Tuning a minibinder against polynucleotide kinase

The target is polynucleotide kinase.

Target sequence: MKIATWDIDGVIFLGEDLPGCTPRPNDFIITGRSFEEADETLEMLHERGIHNRVFFNPIPFHKKTRESSGIHKANTIIYLLRNGYDVVYHFEDDPIQEEIIEKMVPEIKVIRINHKNEIELENVRQGER

Starting binder sequence: MRKKLTPEDADFIIDAFIEGSKGQPPEVVRANRRAFKELLKSYGTDFPTPEQLRKAREWIAKL

Structure prediction before any mutation:
Amino acid sequence: MKIATWDIDGVIFLGEDLPGCTPRPNDFIITGRSFEEADETLEMLHERGIHNRVFFNPIPFHKKTRESSGIHKANTIIYLLRNGYDVVYHFEDDPIQEEIIEKMVPEIKVIRINHKNEIELENVRQGER
Amino acid sequence: MRKKLTPEDADFIIDAFIEGSKGQPPEVVRANRRAFKELLKSYGTDFPTPEQLRKAREWIAKL
């Protein structure tokens, strides 16, 4: 069964109260969020009815970068492939992380998500512009 | 960065966005439709196929 992996920030959540994509139930979530953030993150996902397995970033909150988050996601995808999961797609919003994942895991396809217009509309509503 | 997808890839992506929107509040459905529209634009003329584009347009038009 072909599956995908999904980022949280910029993909599933676009901000504090702004929803994004909802992953398919059988897909996995791979996030740059650290284990220190896990309890809060799972609560947010569960409030949306999202119960997919989540792979958190082992790098501590204060040490992570866009680059280390991309590497974590690539390594997790490699781990899933080695364990027999047919990962074919990864949904990502960050072009830096997209490039890293594509370089490290050339056999999958990174699908770049862009919520720019939705984010701008939400900012206008909240800012009364 | 233009990426060429196969018809099978396009089917997966279309179905994933439709499935993810099922039973969701209108705000979530709208966010998914906008993201999908931007994704279609980013892949250009080779994605979707005429049949997939029709399916995608029908889904997007429901809001």

Every structure and binding outcome here is a computed prediction, and none comes from an assay.

Trial 1 mutates the binder's alanine 31 to serine and alanine 35 to leucine, both in its second helix. Ala31 rests on target Gly20, while Ala35 only grazes target Cys21 and Ile113 to His115. Does this improve, impair or maintain predicted binding?

Result: It likely improves binding, and the variant becomes the current lead. Ser31 hydrogen-bonds to the backbone of target Pro19, and Leu35 lies against target Leu14, Gly20, Ile113 and His115. Leucine probably fills space between loops that alanine leaves empty, though either mutation could contribute.

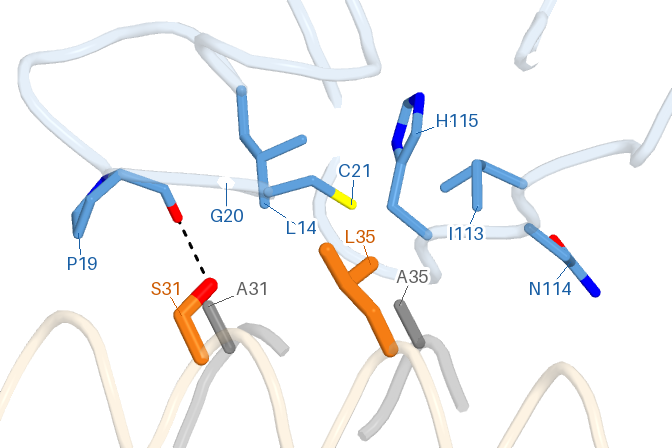
Alanine 31 to serine and alanine 35 to leucine near target Leu14, Pro19, Gly20 and His115, with old side chains gray, new ones orange and target residues blue. The close-ups each come from a single predicted structure, whose polar contacts are dashed; a bond that most other predictions lack is treated as absent in the text.

Trial 2 changes lysine 3 to glutamate in the binder's opening loop and asparagine 32 to aspartate in its second helix. The original residues hydrogen-bond to the target backbone at Ile108 and Gly20, respectively. Does binding get worse or better?

Result: Much worse, most likely. Both bonds disappear. A plausible reason is that lysine and asparagine can donate hydrogen bonds to backbone carbonyls, whereas carboxylates cannot.

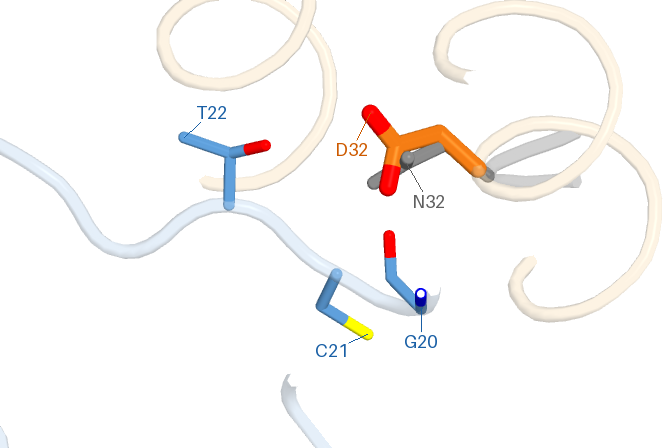
Asparagine 32 to aspartate beside target Gly20, Cys21 and Thr22.

Trial 3 changes leucine 35 to alanine and leucine 39 to phenylalanine. Leu35 sits among the target's loops, and Leu39, one turn along, leans on Ile111 in a target strand. Keep, cut or indifferent?

Result: Cut; predicted binding worsens sharply. Phe39 still meets target Ile111, but Ala35 only brushes the surface, and binder Asn32 loses its backbone bond. The vacated space probably matters, although the bulkier ring may also fit poorly.

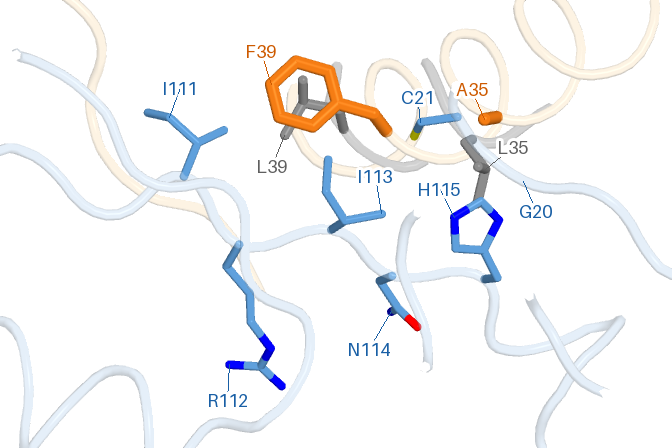
Leucine 35 to alanine and leucine 39 to phenylalanine near target Cys21, Ile111 and His115.

Trial 4 changes serine 31 to threonine and asparagine 32 to arginine. These binder neighbors hydrogen-bond to the backbone of target Pro19 and Gly20. Does the pair improve affinity?

Result: No, computed affinity drops steeply. Thr31 lies against target Glu118 and Arg32 against target Cys21, with neither bond retained. The larger side chains may sit awkwardly against this loop.

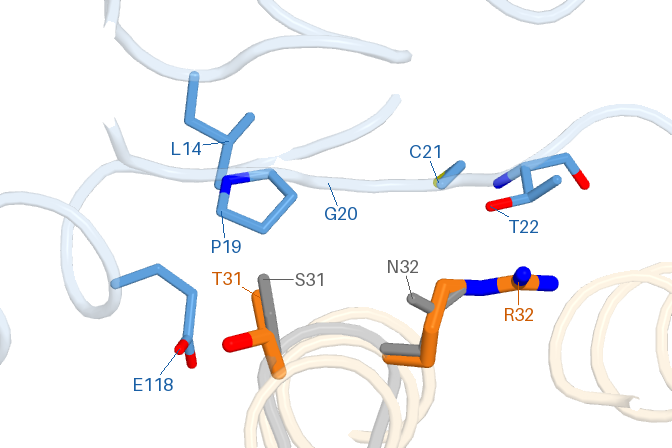
Serine 31 to threonine and asparagine 32 to arginine near target Pro19, Gly20, Cys21 and Glu118.

Trial 5 changes glutamate 8 to lysine and leucine 35 to lysine. Glu8, in the binder's first helix, forms a salt bridge with target Lys2, while Leu35 fills its niche between target loops. Would this count as affinity maturation?

Result: No, it greatly erodes predicted affinity. The bridge is gone, and Lys35 keeps only target Leu14 and His115 as partners. Reversing one charge and placing another on a largely nonpolar patch could both be costly.

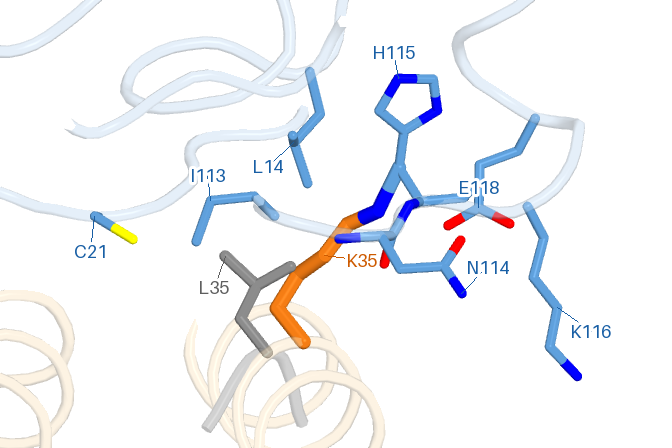
Leucine 35 to lysine near target Leu14, Cys21 and His115.

Trial 6 changes aspartate 9 to methionine and glycine 20 to leucine in the binder's first helix. Asp9 hydrogen-bonds to target Tyr89 and pairs with target Lys109, and the binder's Gly20 bonds through its backbone to target Thr22. What is your estimate: improved, impaired or maintained?

Result: Likely impaired, and severely. The variant has no reliably predicted placement on the target, so its contacts are unknown. Methionine cannot form the salt bridge, and leucine may crowd a close approach, but both explanations are conjecture.

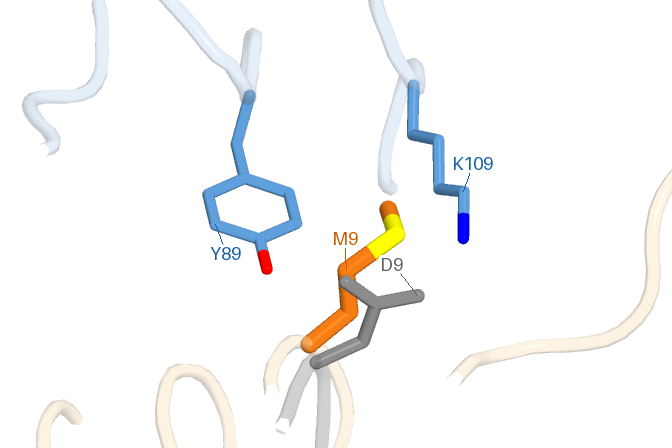
Aspartate 9 to methionine near target Tyr89 and Lys109, with the variant laid onto the earlier design's pose.

Trial 7 changes isoleucine 13 to leucine in the first helix and glutamine 24 to phenylalanine in the loop after it. Ile13 contacts target Ile111, and Gln24 skims target Thr22 and Arg48. Is binding worse or better?

Result: Better, most likely, and this becomes the current lead. Leu13 reaches target Phe91 as well as Ile111, and Phe24 settles on target Thr22. Binder Asp15 also gains a salt bridge with target Arg24. Broader nonpolar contact may explain the gain, but neither mutation is tested alone.

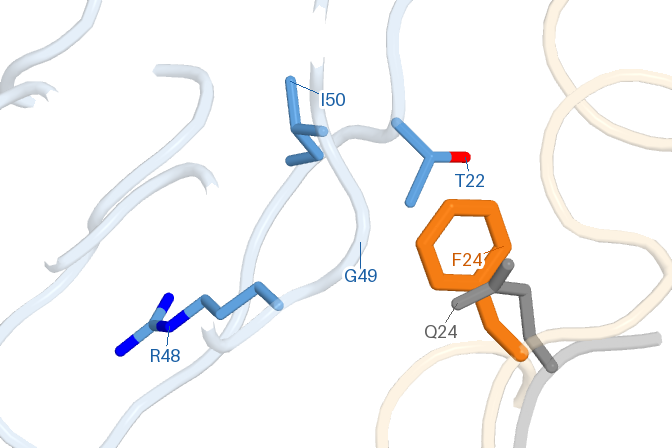
Glutamine 24 to phenylalanine near target Thr22, Arg48 and Ile50.

Trial 8 changes glutamate 38 to glutamine and proline 48 to leucine. Glu38, in the second helix, hydrogen-bonds to target Asn117, while Pro48 sits in a binder loop with no lasting target contact. What is your call: keep, cut or indifferent?

Result: Keep; predicted binding improves greatly, making this the current lead. Gln38 only grazes target Asn114 and Asn117, and Leu48 stays clear of the target, so their own contacts do not explain the gain. Binder Tyr43 now hydrogen-bonds to the backbone of target Val110 and Arg112, which may reflect a subtle repositioning.

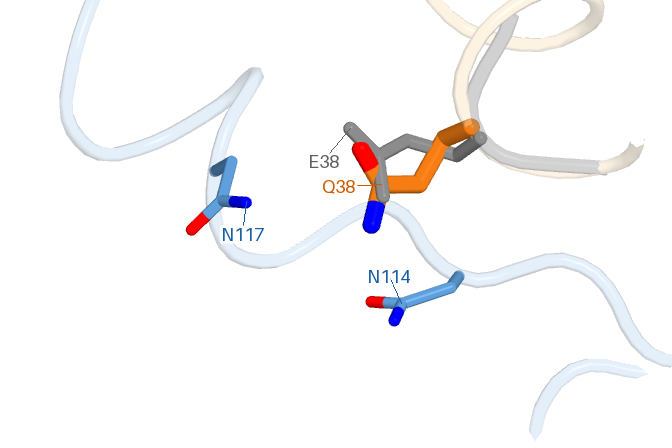
Glutamate 38 to glutamine beside target Asn114 and Asn117.

Trial 9 changes glutamate 8 to tryptophan and leucine 35 to asparagine. Glu8 pairs with target Lys2, and Leu35 touches target Leu14, Gly20 and His115. Can you tell whether affinity improves?

Result: No, modelled affinity falls a long way. Trp8 hardly reaches target Tyr89, Asn35 contacts only target Cys21, and binder Arg34 loses its salt bridge to target Glu118. As in trial 5, losing both a charge pair and the leucine's packing is the likely cause.

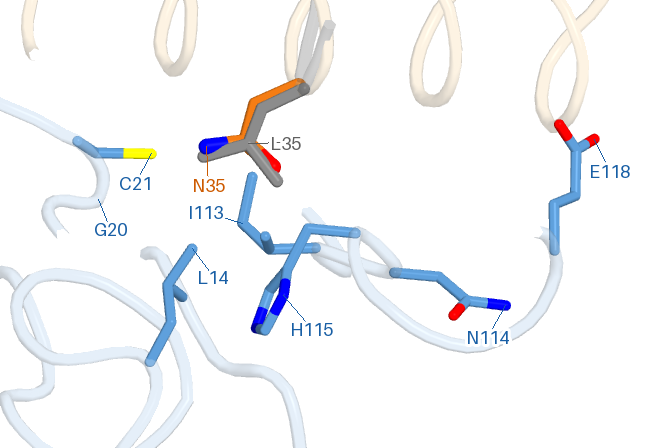
Leucine 35 to asparagine near target Leu14, Gly20, Cys21 and His115.

Trial 10 changes arginine 2 to lysine in the opening loop and arginine 34 to lysine in the second helix. Arg2 lies against the similarly charged target Arg112, while Arg34 pairs with target Glu118 near Arg125. Is this an affinity-maturing change?

Result: No, predicted affinity stays about flat, and the current lead stands. Lys2 has no stable contact, but Lys34 preserves the salt bridge, suggesting that either positive side chain serves there.

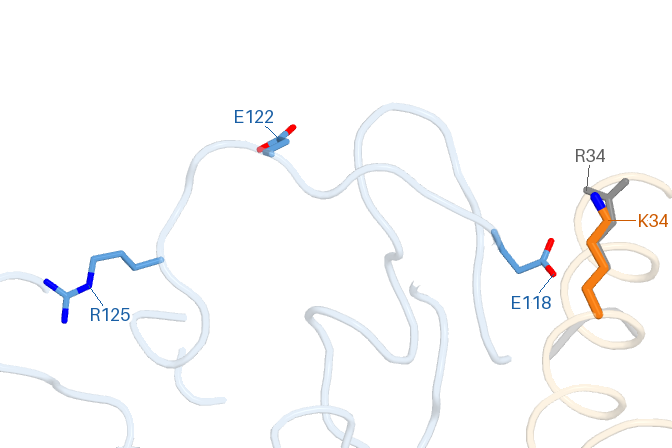
Arginine 34 to lysine near target Glu118, Glu122 and Arg125.

Trial 11 applies serine 31 to threonine and asparagine 32 to arginine again, now on the current lead. The original residues still bond to the backbone of target Pro19 and Gly20. Does the pair improve, impair or maintain binding here?

Result: It likely impairs binding. Arg32 hydrogen-bonds to target Gly20 and Thr22 this time, but Thr31 again leaves target Pro19 for Glu118, and the binder's Gly20 loses its bond to target Thr22. New hydrogen bonds apparently do not make up for the altered fit.

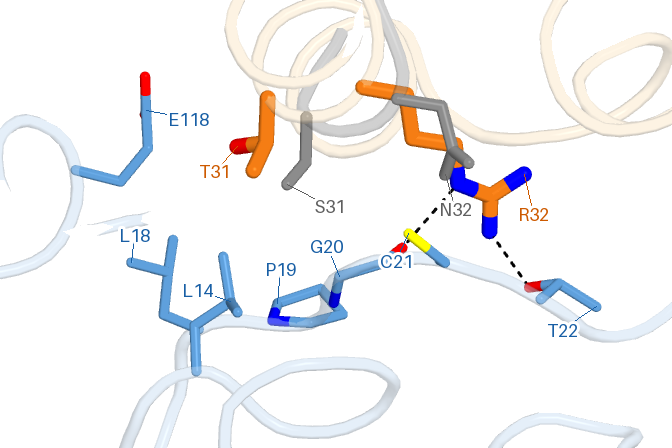
Serine 31 to threonine and asparagine 32 to arginine near target Pro19, Gly20, Thr22 and Glu118.

Trial 12 changes phenylalanine 24 to leucine and glutamine 38 to aspartate. In the current lead, Phe24 rests on target Thr22 and Ile50, and Gln38 skims target Asn114 and Asn117. Worse or better?

Result: Most likely neither, so nothing carries forward. Leu24 keeps contact with target Thr22, Asp38 stays marginal, and binder Arg34 loses its salt bridge. Since an acid is tolerated at 38, charge removal alone seems an unlikely explanation for trial 8.

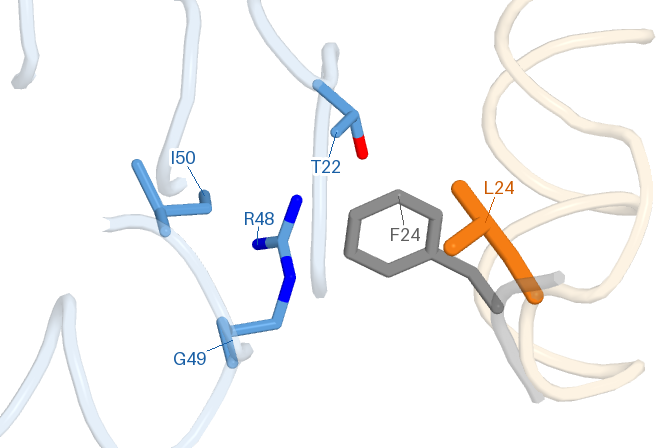
Phenylalanine 24 to leucine near target Thr22 and Ile50.

Trial 13 pairs phenylalanine 24 to leucine with arginine 30 to methionine. Phe24 touches target Thr22 and Ile50, while Arg30, in the second helix, has no consistent target partner. Keep, cut or indifferent?

Result: Indifferent; predicted binding is roughly flat, and the current lead remains. Leu24 again meets only target Thr22, and Met30 makes no lasting contact. The ring's reach to target Ile50 appears dispensable.

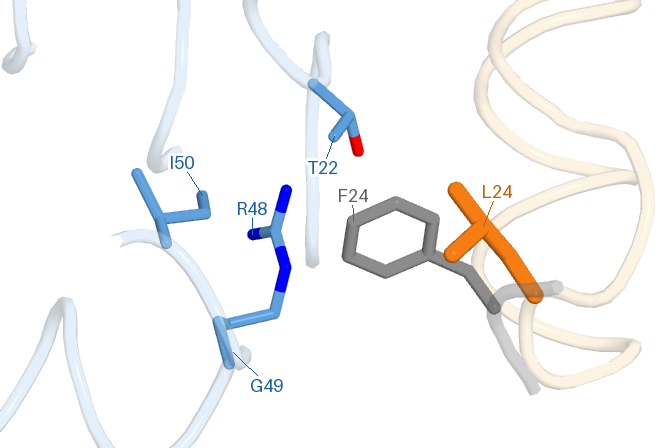
Phenylalanine 24 to leucine beside target Thr22, Arg48 and Ile50.

Trial 14 changes arginine 2 to lysine and leucine 13 to isoleucine. Arg2 adjoins target Arg112, and Leu13 covers target Phe91 and Ile111. Would you expect affinity to improve?

Result: No, computed affinity is about steady, and neither mutation is adopted. Lys2 stays near the positive target Arg112, and Ile13 touches only target Ile111. Either branched hydrophobic residue seems adequate at 13.

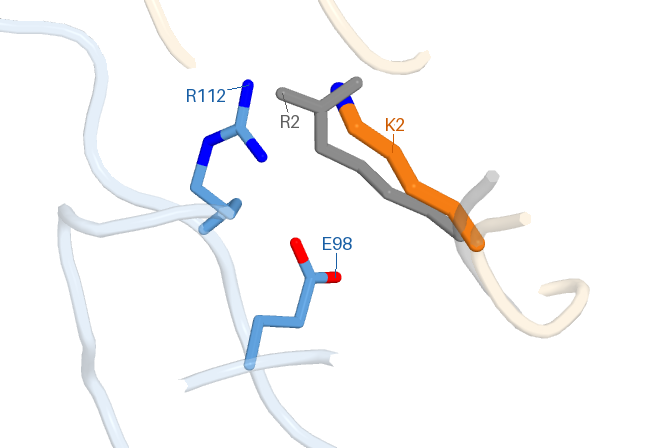
Arginine 2 to lysine near target Glu98 and Arg112.

Trial 15 changes phenylalanine 24 to glutamine and tyrosine 43 to histidine. Phe24 lies on target Thr22 and Ile50, while Tyr43, in the second helix, bonds to the backbone of target Val110 and Arg112. Does this mature affinity?

Result: No, predicted affinity stays about level, leaving the current lead in place. Gln24 makes only glancing contact and His43 nothing persistent, while binder Leu35 regains target Ile113. The contacts do not readily explain this tolerance, which cautions against crediting Phe24 or Tyr43 with the earlier gains.

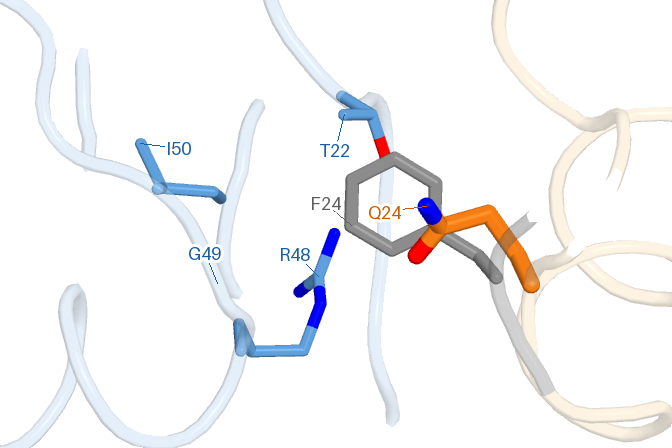
Phenylalanine 24 to glutamine near target Thr22, Arg48 and Ile50.

Trial 16 changes arginine 2 to tryptophan and serine 31 to arginine. Arg2 sits against target Arg112, and Ser31 bonds to the backbone of target Pro19. Is binding improved, impaired or maintained?

Result: Likely maintained, so the current lead stays. Trp2 lies on target Glu98. Arg31 keeps the backbone bond, touches target Leu14 and Leu18, and pairs with target Glu118. Contacts lost at binder Lys3, Leu35 and Tyr43 may offset these additions.

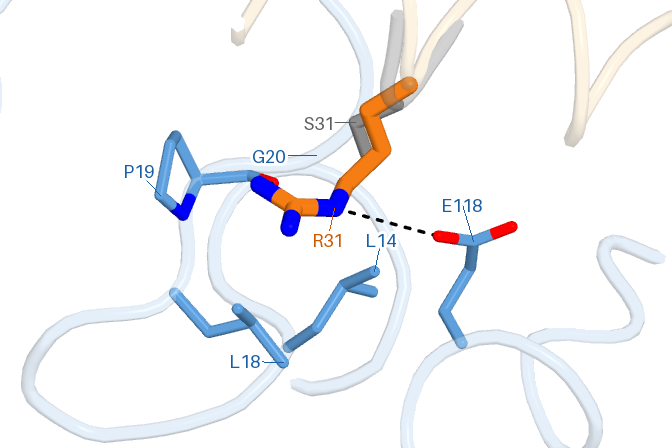
Serine 31 to arginine among target Leu14, Leu18, Pro19 and Glu118.

Trial 17 changes aspartate 15 to isoleucine and glutamine 38 to leucine. Asp15, in the first helix, forms a salt bridge with target Arg24, and Gln38 lightly touches target Asn114 and Asn117. Does binding get worse or better?

Result: Worse, most likely. Ile15 finds no stable partner, and Leu38 merely skims target Asn114 to Lys116. The lost bridge is a plausible cause, though leucine may also suit that polar edge poorly.

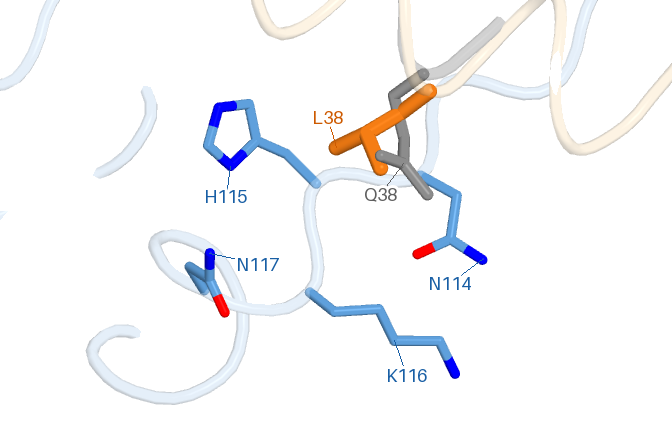
Glutamine 38 to leucine beside target Asn114, His115, Lys116 and Asn117.

Trial 18 changes arginine 34 to asparagine and leucine 39 to glutamate. Arg34 pairs with target Glu118, and Leu39 rests on target Ile111. Should the pair be kept, cut or met with indifference?

Result: Cut; predicted binding worsens. Asn34 replaces the salt bridge with a hydrogen bond, and Glu39 only brushes target Ile111 to Asn114. Because trial 12 tolerates losing that bridge, the charge on a hydrophobic strand is the stronger suspect, though this is unproven.

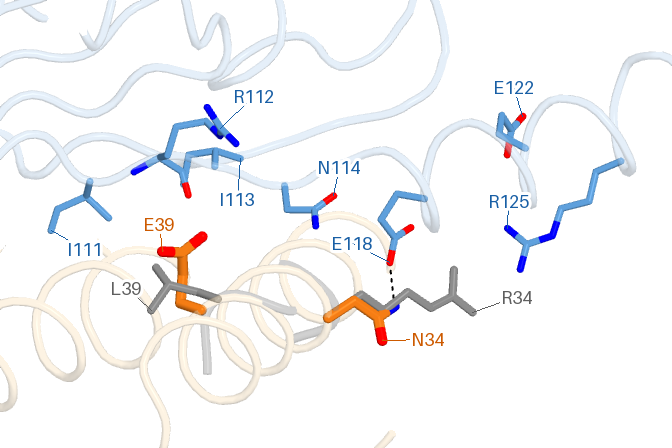
Arginine 34 to asparagine and leucine 39 to glutamate near target Ile111, Asn114 and Glu118.

The best design overall comes from trial 8. It carries Leu13, Phe24, Ser31, Leu35, Gln38 and Leu48, has a confidently modelled interface, and is predicted to bind far better than the starting binder.

Final sequence: MRKKLTPEDADFLIDAFIEGSKGFPPEVVRSNRRLFKQLLKSYGTDFLTPEQLRKAREWIAKL

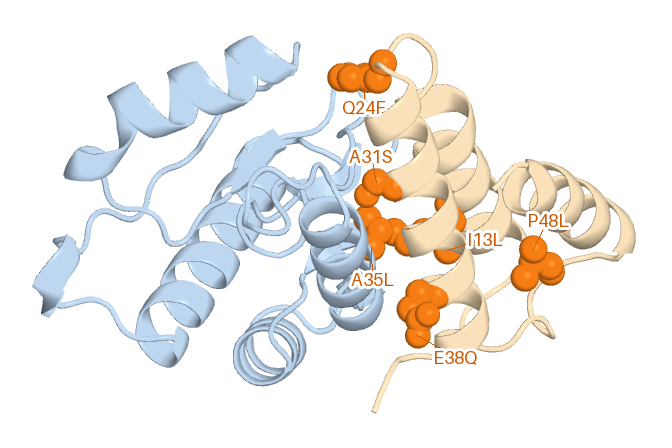
The whole final complex, with the target pale blue, the binder pale orange and side chains that differ from the start as orange spheres.

Because the mutations come in pairs, each position's role is an inference. The predictions favor a hydrophobic center: binder Leu35 against target Leu14, Gly20 and His115, Leu39 on target Ile111, and leucine or isoleucine at 13 on the target's strands, beside the untested Phe12. Around it they favor hydrogen-bond donors to the target backbone at Lys3, Ser31 and Asn32, with arginine also tolerated at 31. They favor acids at binder positions 8, 9 and 15, facing target Lys2, Lys109 and Arg24, and arginine or lysine at 34, facing target Glu118.

Binder positions 2, 24, 30 and 43 appear flexible, and Gln38 with Leu48 is worth retaining although its predicted benefit is unexplained. The predictions argue against shrinking Leu35, putting polar or charged residues at 35 or 39, placing acids at 3 and 32, combining Thr31 with Arg32, and replacing the first helix's acids or its Gly20.